# A nanobody against a Paracoccaceae virion structural protein

The target was a virion structural protein from Paracoccaceae, or possibly one domain of it. The site lay across several strands and loops, on a surface rich in threonines and acidic side chains.

Target sequence: MAIKKSTYTGGNGRSQLPSPYVANVATEVLITHNFREAIATTDILELAYLPAYCRILDATIVAVGTGDADVDVGFMTGEVGSPDADRTSGDEIFDGVTPTTETSAPLIDLAGLASSEIPRSIGVVFTEAVSANPANRLVLRLRYATGS

Starting nanobody (VHH): QVQLQESGGGLVQAGGSLTLSCAVSGLTLPLNAAGWFRQAPGKEREFVAAIKWEKGTRYYTDSVKGRFTISRDNAKNTVFLQMNSLKPEDTAVYYCAADTNKYHGNYGYEKVYDYWGQGTQVTVSS

This is the structural model for those sequences.
């Protein structure tokens, strides 16, 4: 198992998700990951760090070049950025969805998610391996806010 | 106490088929996922296939994609692995694994599984 990094989690800190300035004001970002390296079914893509005290209001995913793979998207255990091999990734946001068609997370699932007092990593797991090809990519559009 | 019992292993010629099954008993919580791993002599145990119990989402390692099919019987808490077009490289002890935690994901990772069977030998002759 390897934890693969995105621009938001593997760089020198230049690309981080902004914290909302006031409670209940939505912030929206596009998070893009290019598949410069292969991702095995056993790997986690640590895609982004959701800031502390934030709730996800909307999430939309699309990918190119992922073949027959479906995706799970959720919160990772452990400290954001940690290389700890015991970290896992959940499916609270997307549970086994086909990303080659642009797909939004169901509102009923998002409404059940709590905020956290600490930042949390958003992790992606694939149902089949994804080959390395830097022209292929995954995009997550995320809308989040503090408060509530 | 939770127990997993694999069956269906054996000796088969290359190109042949086998069906493995794994009955899960003693559960106090519903299954969330089940999977198959395998270990060839002198190698680390590797992921083969997994299935989420409620939605039926299926996970496969590349080397078995298109040849193996994982399935389950919800009423019997039983998971199956249909293995077709078997190759000598598929020779291994096959282990069943089960997870009862609602919020686990990455089912290709063996540490997300709470319970393990004792294994069944599959031998594919050339």
């Amino acid at each position: 198992m390897a934890i693969k990094k995105s621009t938001y989690t593997g760089g020198n800190g230049r690309s981080q998700l902004p914290s909302p300035y006031v409670a209940n004001v939505a912030t929206e970002v596009l998070i893009t990951h290019n598949f410069r390296e292969a991702i095995a079914t056993t790997d986690i893509l640590e895609l982004a760090y959701l800031p502390a005290y934030c709730r996800i209001l909307d999430a939309t995913i699309v990918a190119v070049g992922t073949g027959d793979a479906d995706v799970d998207v959720g919160f990772m255990t452990g400290e954001v950025g940690s290389p700890d091999a015991d970290r896992t990734s959940g499916d609270e946001i997307f549970d086994g969805v086909t990303p080659t068609t642009e797909t939004s997370a169901p509102l009923i699932d998002l409404a059940g998610l709590a905020s956290s007092e600490i930042p949390r990593s958003i992790g992606v797991v694939f149902t089949e391996a994804v080959s390395a090809n830097p022209a292929n990519r995954l995009v997550l559009r995320l809308r989040y806010a503090t408060g509530s | 106490q939770v127990q997993l019992q694999e069956s269906g292993g054996g000796l088969v010629q290359a190109g042949g088929s086998l069906t493995l099954s794994c009955a899960v008993s003693g559960l106090t919580l519903p299954l969330n996922a089940a999977g198959w791993f395998r270990q060839a002599p002198g190698k680390e145990r590797e992921f083969v296939a997994a299935i989420k119990w409620e939605k039926g989402t299926r996970y496969y390692t590349d080397s078995v994609k298109g040849r193996f099919t994982i399935s389950r019987d919800n009423a019997k808490n039983t998971v199956f692995l249909q293995m077709n077009s078997l190759k000598p490289e598929d020779t291994a002890v096959y282990y069943c694994a089960a997870d009862t935690n609602k919020y686990h994901g990455n089912y290709g990772y063996e540490k997300v599984y709470d319970y393990w069977g004792q294994g069944t030998q599959v031998t594919v002759s050339s």

All structures here, and the binding outcomes drawn from them, were computed rather than measured. Residues were numbered sequentially along each chain, not by an antibody scheme.

In the starting complex, the binder's CDR2 loop set Lys52 among the target's Asp72, Asp91 and Asp95, and Tyr59 against its Thr41 and Thr127. The CDR3 loop ran along the target loop containing Asp86, Thr88 and Ser89, while the framework met the target's Thr41, Thr42, Thr127 and Glu128. Each step applied one or two swaps to the running best, initially this starting design, and was judged against it.

## CDR2 and CDR3 along the target's loops

Step 1 was K111S, and relative to the running best, predicted binding deteriorated. Lys111 in CDR3 had formed a salt bridge with the target's Asp86, whereas the short, neutral serine only grazed Asp86 and Thr88. The binder also lost Tyr59's packing against target Thr41 and Asn106's hydrogen bond to the backbone of target Ser89, so the cost could not be assigned to the salt bridge alone. The swap was dropped.

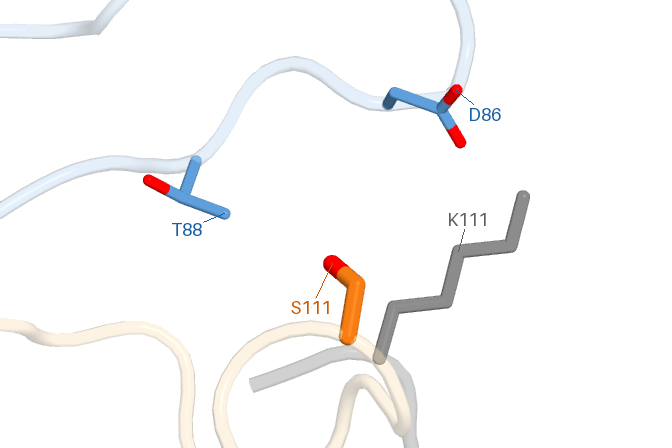
K111S beside the target's Asp86 and Thr88, with the old side chain in gray, the new one in orange and target residues in blue. Each close-up shows one of several predicted models, with close polar atoms joined by dashes; the text goes by what most predictions agree on, which may be fewer bonds.

Step 2 changed the binder by R58L, and the computed outcome was essentially no change. Arg58 in CDR2 had only brushed the target's Thr127, and leucine did the same. A side chain so little engaged could apparently trade charge for hydrophobicity with little consequence. The running best kept its arginine.

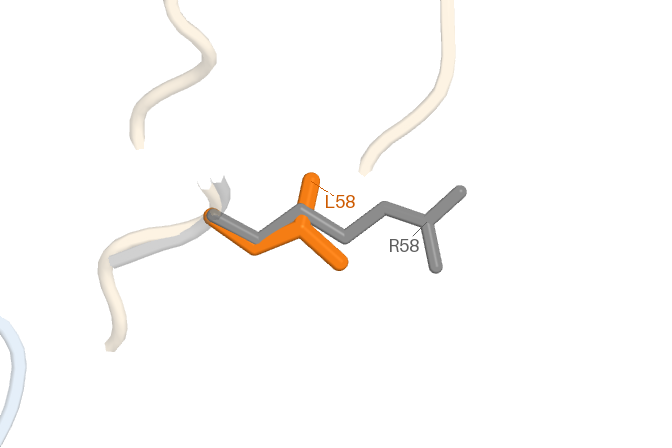
R58L, with no target residue near enough to be drawn.

When Y103N/G108Q was made in step 3, modelled binding went down. Both positions lay in CDR3. Tyr103 had rested against the target's Glu92, and asparagine found no lasting partner. Gln108 reached further than glycine, lying against the target's Thr41 and Thr42 and hydrogen bonding to the Thr41 backbone, while the binder's Tyr59 lost its contact with Thr41. Either swap could have caused the decline, and neither was kept.

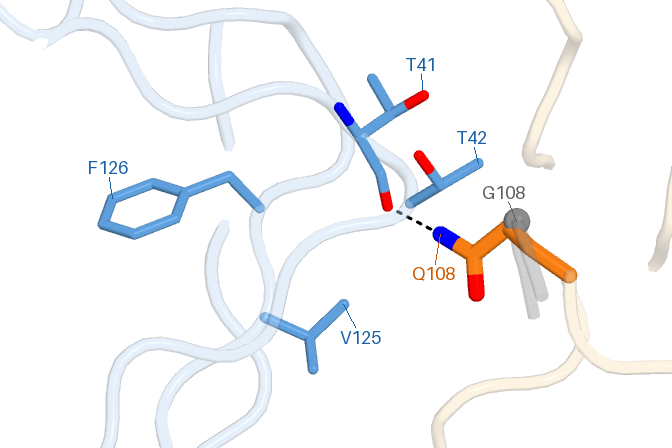
G108Q with the target's Thr41, Thr42, Val125 and Phe126.

The model suggested that Y59T, in step 4, hindered recognition of the target. Threonine preserved this CDR2 position's packing against the target's Thr41 and Thr127 but lacked tyrosine's hydrogen bond to Asp72. The loss of that bond or of the broad ring could have been responsible. A new contact between binder Tyr103 and target Asp91 did not compensate, and tyrosine stayed.

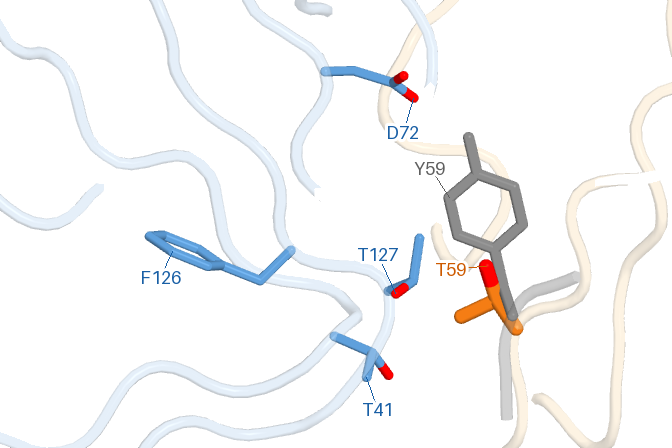
Y59T with the target's Thr41, Asp72, Phe126 and Thr127.

Step 5 was R58L/K111G, and predicted binding persisted about unchanged. Leu58 again only skimmed the target's Thr127, and Gly111 gave up the salt bridge to its Asp86. Meanwhile the binder's Tyr109 shifted from target Met1 to Thr88. The bridge therefore seemed dispensable in this setting, although the contacts did not establish why glycine was tolerated when serine was not. The starting design remained the running best.

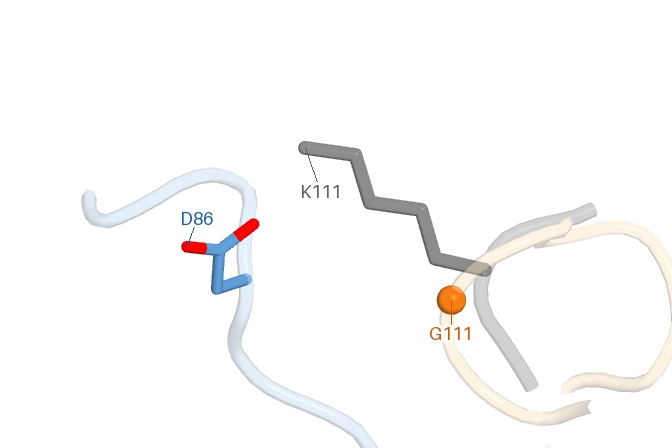
K111G beside the target's Asp86.

Step 6 introduced Y59L, and the computed outcome for binding was a decline. Like threonine, leucine lay against the target's Thr41 and Thr127 without bonding to Asp72. A sizeable aliphatic side chain was evidently no substitute for tyrosine, and the swap was set aside.

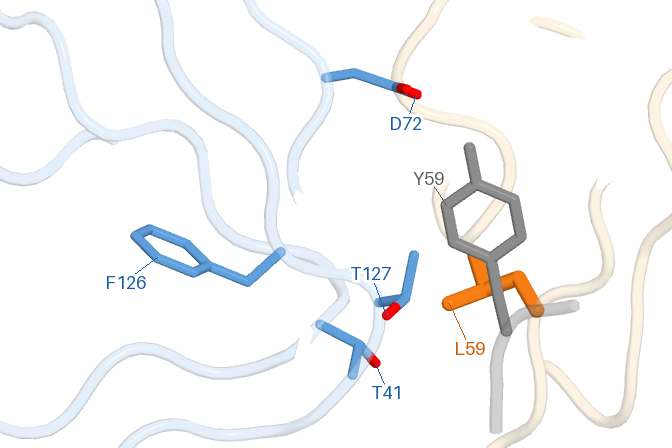
Y59L with the target's Thr41, Asp72, Phe126 and Thr127.

With G108I in step 7, expected binding went down. Isoleucine pressed against the target's Thr42, which glycine had scarcely reached, and the binder's Tyr59 exchanged packing on target Thr41 for Asp72. Within CDR3, Gly105 lost its backbone hydrogen bond with target Ser89, and Asn106 lost touch with target Ile44. A branched side chain in place of flexible glycine probably displaced its neighbours, and it was not retained.

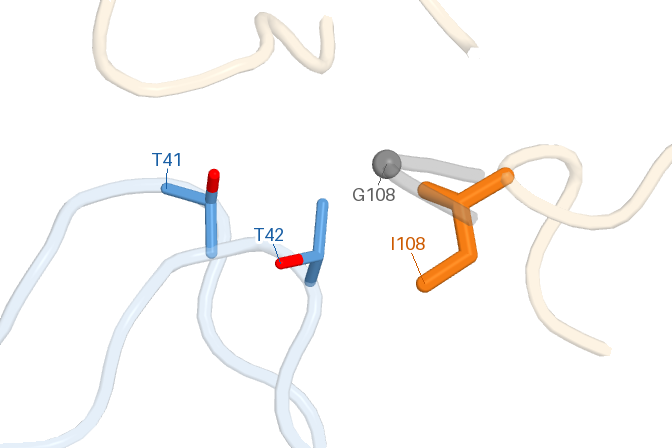
G108I beside the target's Thr41 and Thr42.

## The aspartate cluster and its surroundings

In step 8, the model indicated that Y103R/N106D greatly hindered recognition. The binder's Tyr103 had touched target Glu92, while Asn106 had nestled among the target's Ile44, Thr88 and Val125 and hydrogen bonded to the Ser89 backbone. The variant could not be placed reliably and was discarded. Aspartate lacks asparagine's hydrogen bond donor and would bring negative charge to an acidic surface, a plausible liability, but its effect could not be separated from that of Arg103.

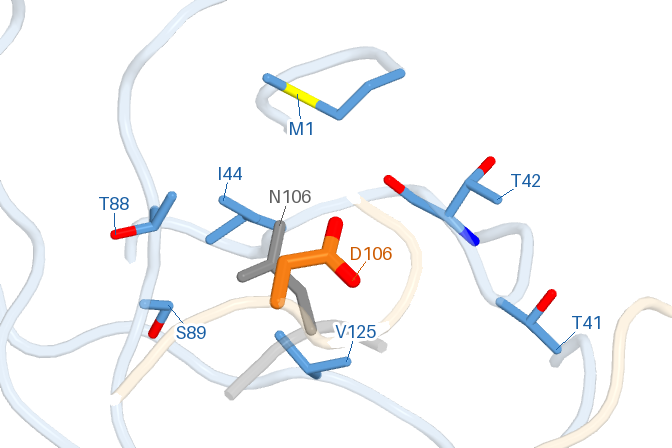
N106D with the target's Met1, Thr41, Thr42, Ile44, Thr88, Ser89 and Val125.

Step 9 was Y59N, and predicted binding deteriorated sharply. No dependable arrangement of the complex emerged, so the new contacts were unknown. A small polar amide presumably offered too little surface to replace tyrosine against the target's Thr41 and Thr127. The running best stood.

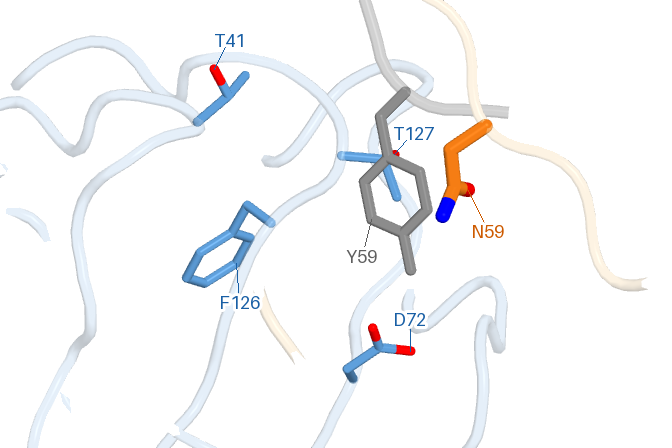
Y59N with the target's Thr41, Asp72, Phe126 and Thr127.

Step 10 made the CDR2 swap K52H, and the computed outcome was a steep decline. Lys52 had formed salt bridges with the target's Asp72, Asp91 and Asp95, whereas the histidine variant had no trustworthy position on the target. Histidine is shorter and mostly uncharged at neutral pH, so it probably could not satisfy the clustered carboxylates. Lysine was retained.

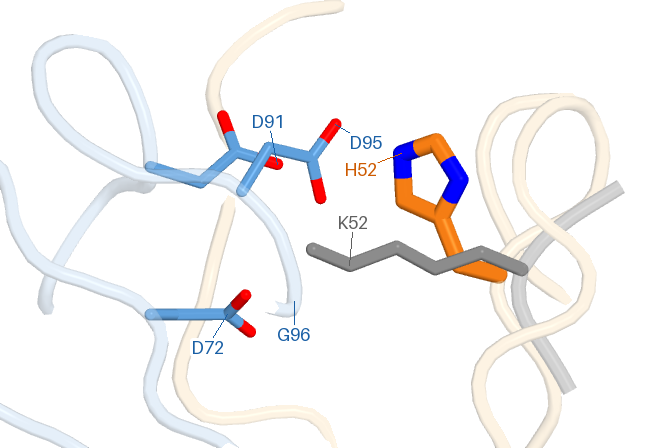
K52H with the target's Asp72, Asp91, Asp95 and Gly96.

When Y59R was made in step 11, modelled binding fell a long way. Arginine could in principle have paired with the target's Asp72, tyrosine's hydrogen bond partner, but the geometry of the complex was left uncertain. A flexible, charged side chain seemed poorly suited to lying against the target's Thr41 and Thr127, and the swap was rejected.

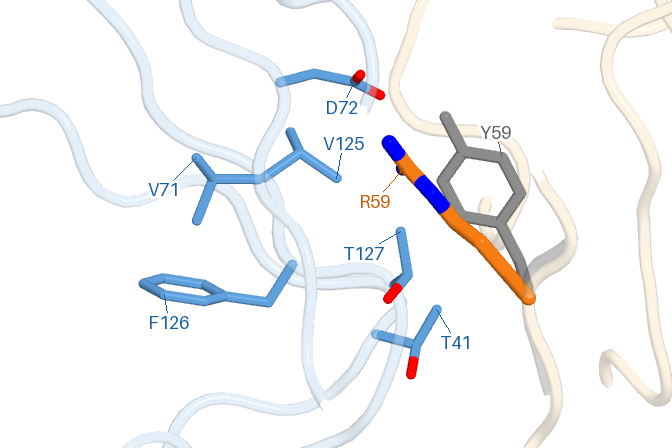
Y59R, laid onto the earlier design's pose, with the target's Thr41, Val71, Asp72, Val125, Phe126 and Thr127.

The model suggested that Y59F, in step 12, enhanced recognition. Phenylalanine gave up the hydrogen bond to the target's Asp72 and settled against Phe126 and Thr127, where tyrosine had met Thr41 and Thr127. The binder's Lys55 also ceased to lean on target Asp95. Since threonine, leucine, asparagine and arginine had all fared worse, the aromatic ring appeared to be what mattered at position 59, and the hydroxyl was expendable. This variant became the running best.

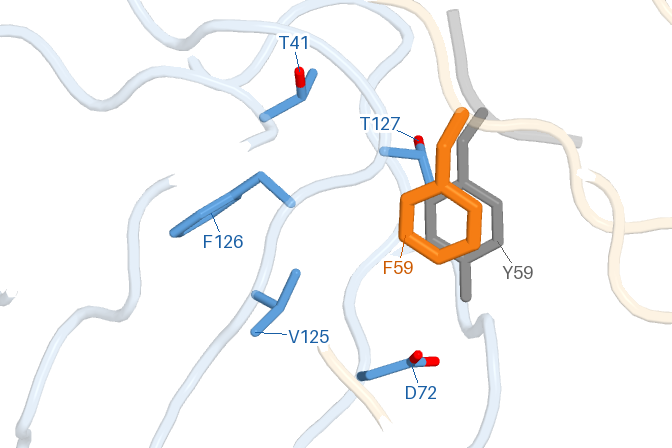
Y59F with the target's Thr41, Asp72, Val125, Phe126 and Thr127.

Step 13 added T57N, and relative to the new running best, predicted binding deteriorated severely. Thr57 in CDR2 had made only glancing contact with the target's Gly96 and Thr127, and asparagine touched its Asp70 and Gly96 just as lightly. These contacts did not explain so large an effect, though threonine may have helped to shape the loop. The swap was dropped.

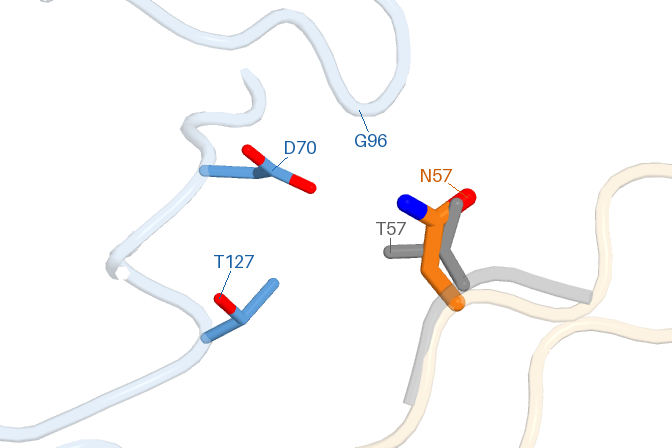
T57N with the target's Asp70, Gly96 and Thr127.

## The CDR3 face and neighbouring loops

Step 14 changed the binder by N106Y, and the computed outcome was a large decline. Tyrosine kept asparagine's contacts with the target's Ile44, Thr88 and Val125, added Met1 and Thr42, and hydrogen bonded to the Thr42 backbone. The bond between the binder's backbone and that of target Ser89 survived, but the side chain's bond to Ser89 was lost, as was the packing of binder Lys111 on target Asp86. The fit of a compact amide seemed to matter more than a wider contact area, and Asn106 stayed.

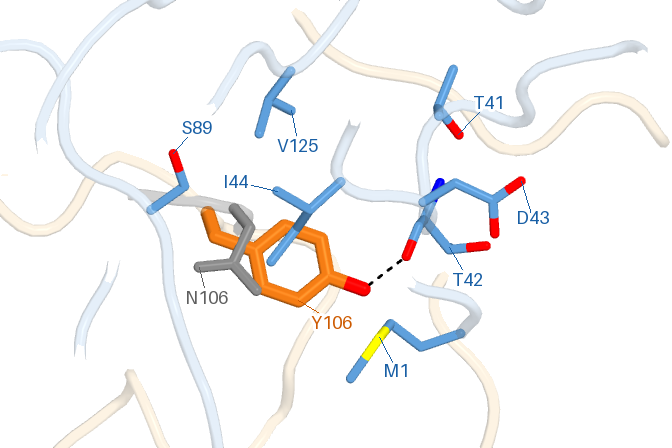
N106Y with the target's Met1, Thr41, Thr42, Asp43, Ile44, Ser89 and Val125.

With Y109N in step 15, expected binding went up. In the running best, Tyr109 of CDR3 had hydrogen bonded to the target's Asp86 and lain against Asp86 and Thr88. Asparagine merely grazed the target's Met1, Ala85 and Arg87, but binder Lys55 returned to target Asp95, and binder Phe59 gained contact with target Thr41. Removing a bulky ring from CDR3 may have let CDR2 seat more closely. The swap was carried forward alongside Y59F.

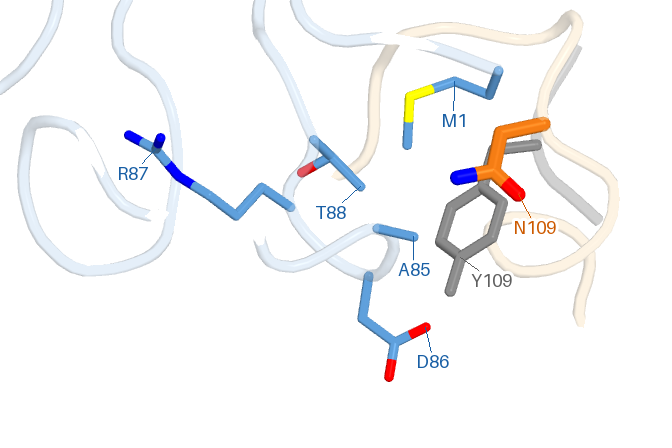
Y109N with the target's Met1, Ala85, Asp86, Arg87 and Thr88.

In step 16, the model indicated that T57R/G105L strongly hindered recognition. The binder's Thr57 had sat lightly by target Gly96 and Thr127, and its Gly105 by target Thr88 and Ser89. With both enlarged, no reliable complex was obtained. The earlier result with T57N cast suspicion on position 57, but neither swap was tested alone, and both were discarded.

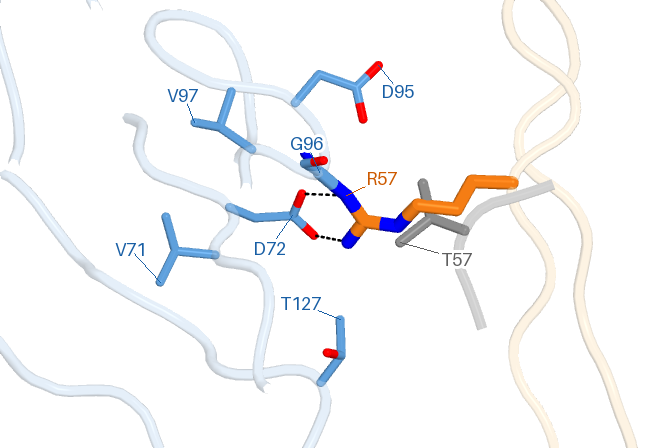
T57R with the target's Val71, Asp72, Asp95, Gly96, Val97 and Thr127.

Step 17 was G108K, and predicted binding deteriorated greatly. Gly108 had just reached the target's Thr42, and the lysine variant could not be positioned with any certainty. Together with the glutamine and isoleucine variants, this suggested that CDR3 needed glycine's small size or backbone freedom here. Glycine was kept.

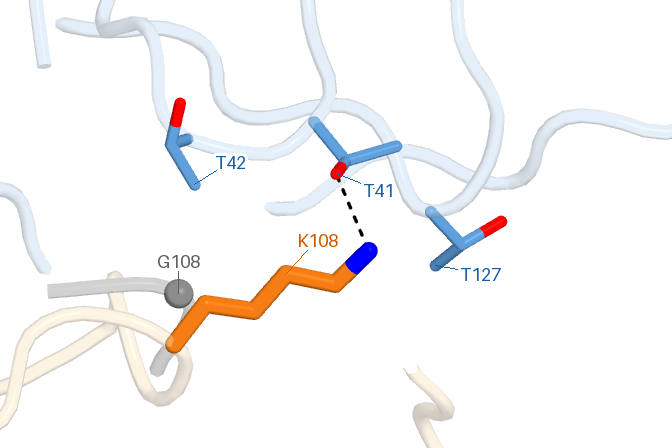
G108K with the target's Thr41, Thr42 and Thr127.

Step 18 introduced L31I/G105R, and the computed outcome for binding was an improvement. Position 31 in CDR1 made no persistent target contact as either leucine or isoleucine. Arg105 brushed the target's Thr88 and Ser89, as glycine had, and also Gly90, while the adjacent binder residue His104 gained packing and a hydrogen bond with target Asp91. Arginine may have adjusted the loop or complemented the acidic surface, but the credit could not be divided between the swaps. Both were kept.

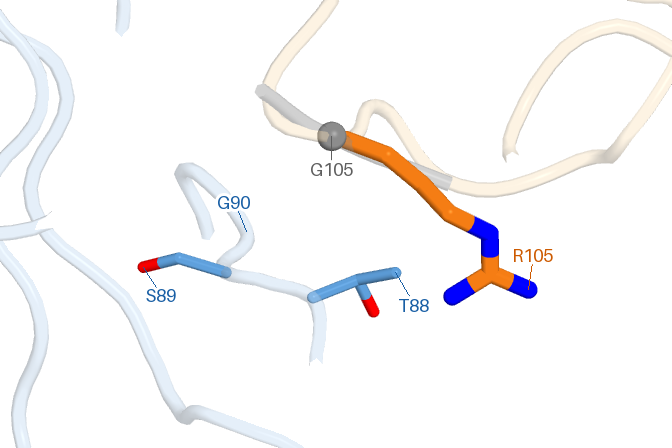
G105R with the target's Thr88, Ser89 and Gly90.

## The interface as a whole

The best design overall carried L31I/Y59F/G105R/Y109N. It was predicted to bind far better than the starting nanobody, and its interface was modelled with confidence.

Final sequence: QVQLQESGGGLVQAGGSLTLSCAVSGLTLPINAAGWFRQAPGKEREFVAAIKWEKGTRFYTDSVKGRFTISRDNAKNTVFLQMNSLKPEDTAVYYCAADTNKYHRNYGNEKVYDYWGQGTQVTVSS

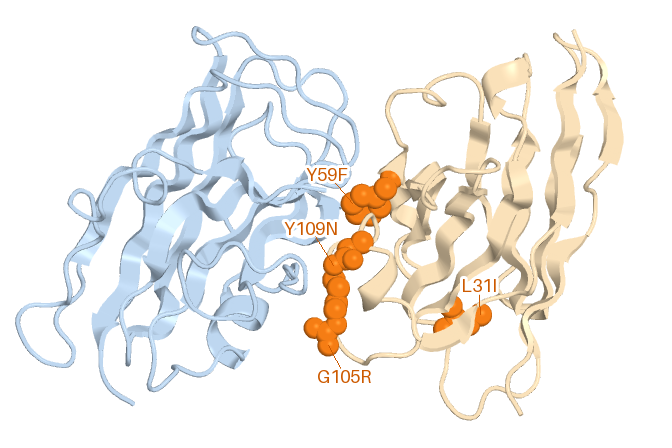
The whole final complex, with the target in pale blue, the binder in pale orange and the side chains that differ from the start as orange spheres.

The predictions favored a binder built around positions 52, 59 and 106. Lys52 supplied a long, positively charged side chain to the target's Asp72, Asp91 and Asp95. Position 59 needed an aromatic ring, with phenylalanine the best of those tried, against the target's Thr41, Phe126 and Thr127. Asn106 fitted a small, neutral amide among the target's Ile44, Thr88 and Val125 while bonding to the Ser89 backbone.

Other contacts surrounded these but were never tested by a swap. The binder's Phe47 rested on target Thr41 and Thr42, its Tyr60 backbone bonded to Thr41 and Thr127, its Lys65 paired with Glu128, and its His104 engaged Asp91. The salt bridge from binder Lys111 to target Asp86 remained, though evidence for its importance was mixed. Elsewhere in the binder, the predictions preferred asparagine to tyrosine at 109 and favored Arg105 together with Ile31.

They disfavored histidine at binder position 52, a nonaromatic residue at 59, replacement of Thr57 or Asn106, and added bulk at Gly108. Larger side chains at 106 and 108 could touch more of the target and still lower predicted binding. What the predictions favored was a binder that kept its lysine, aromatic ring and amide well seated.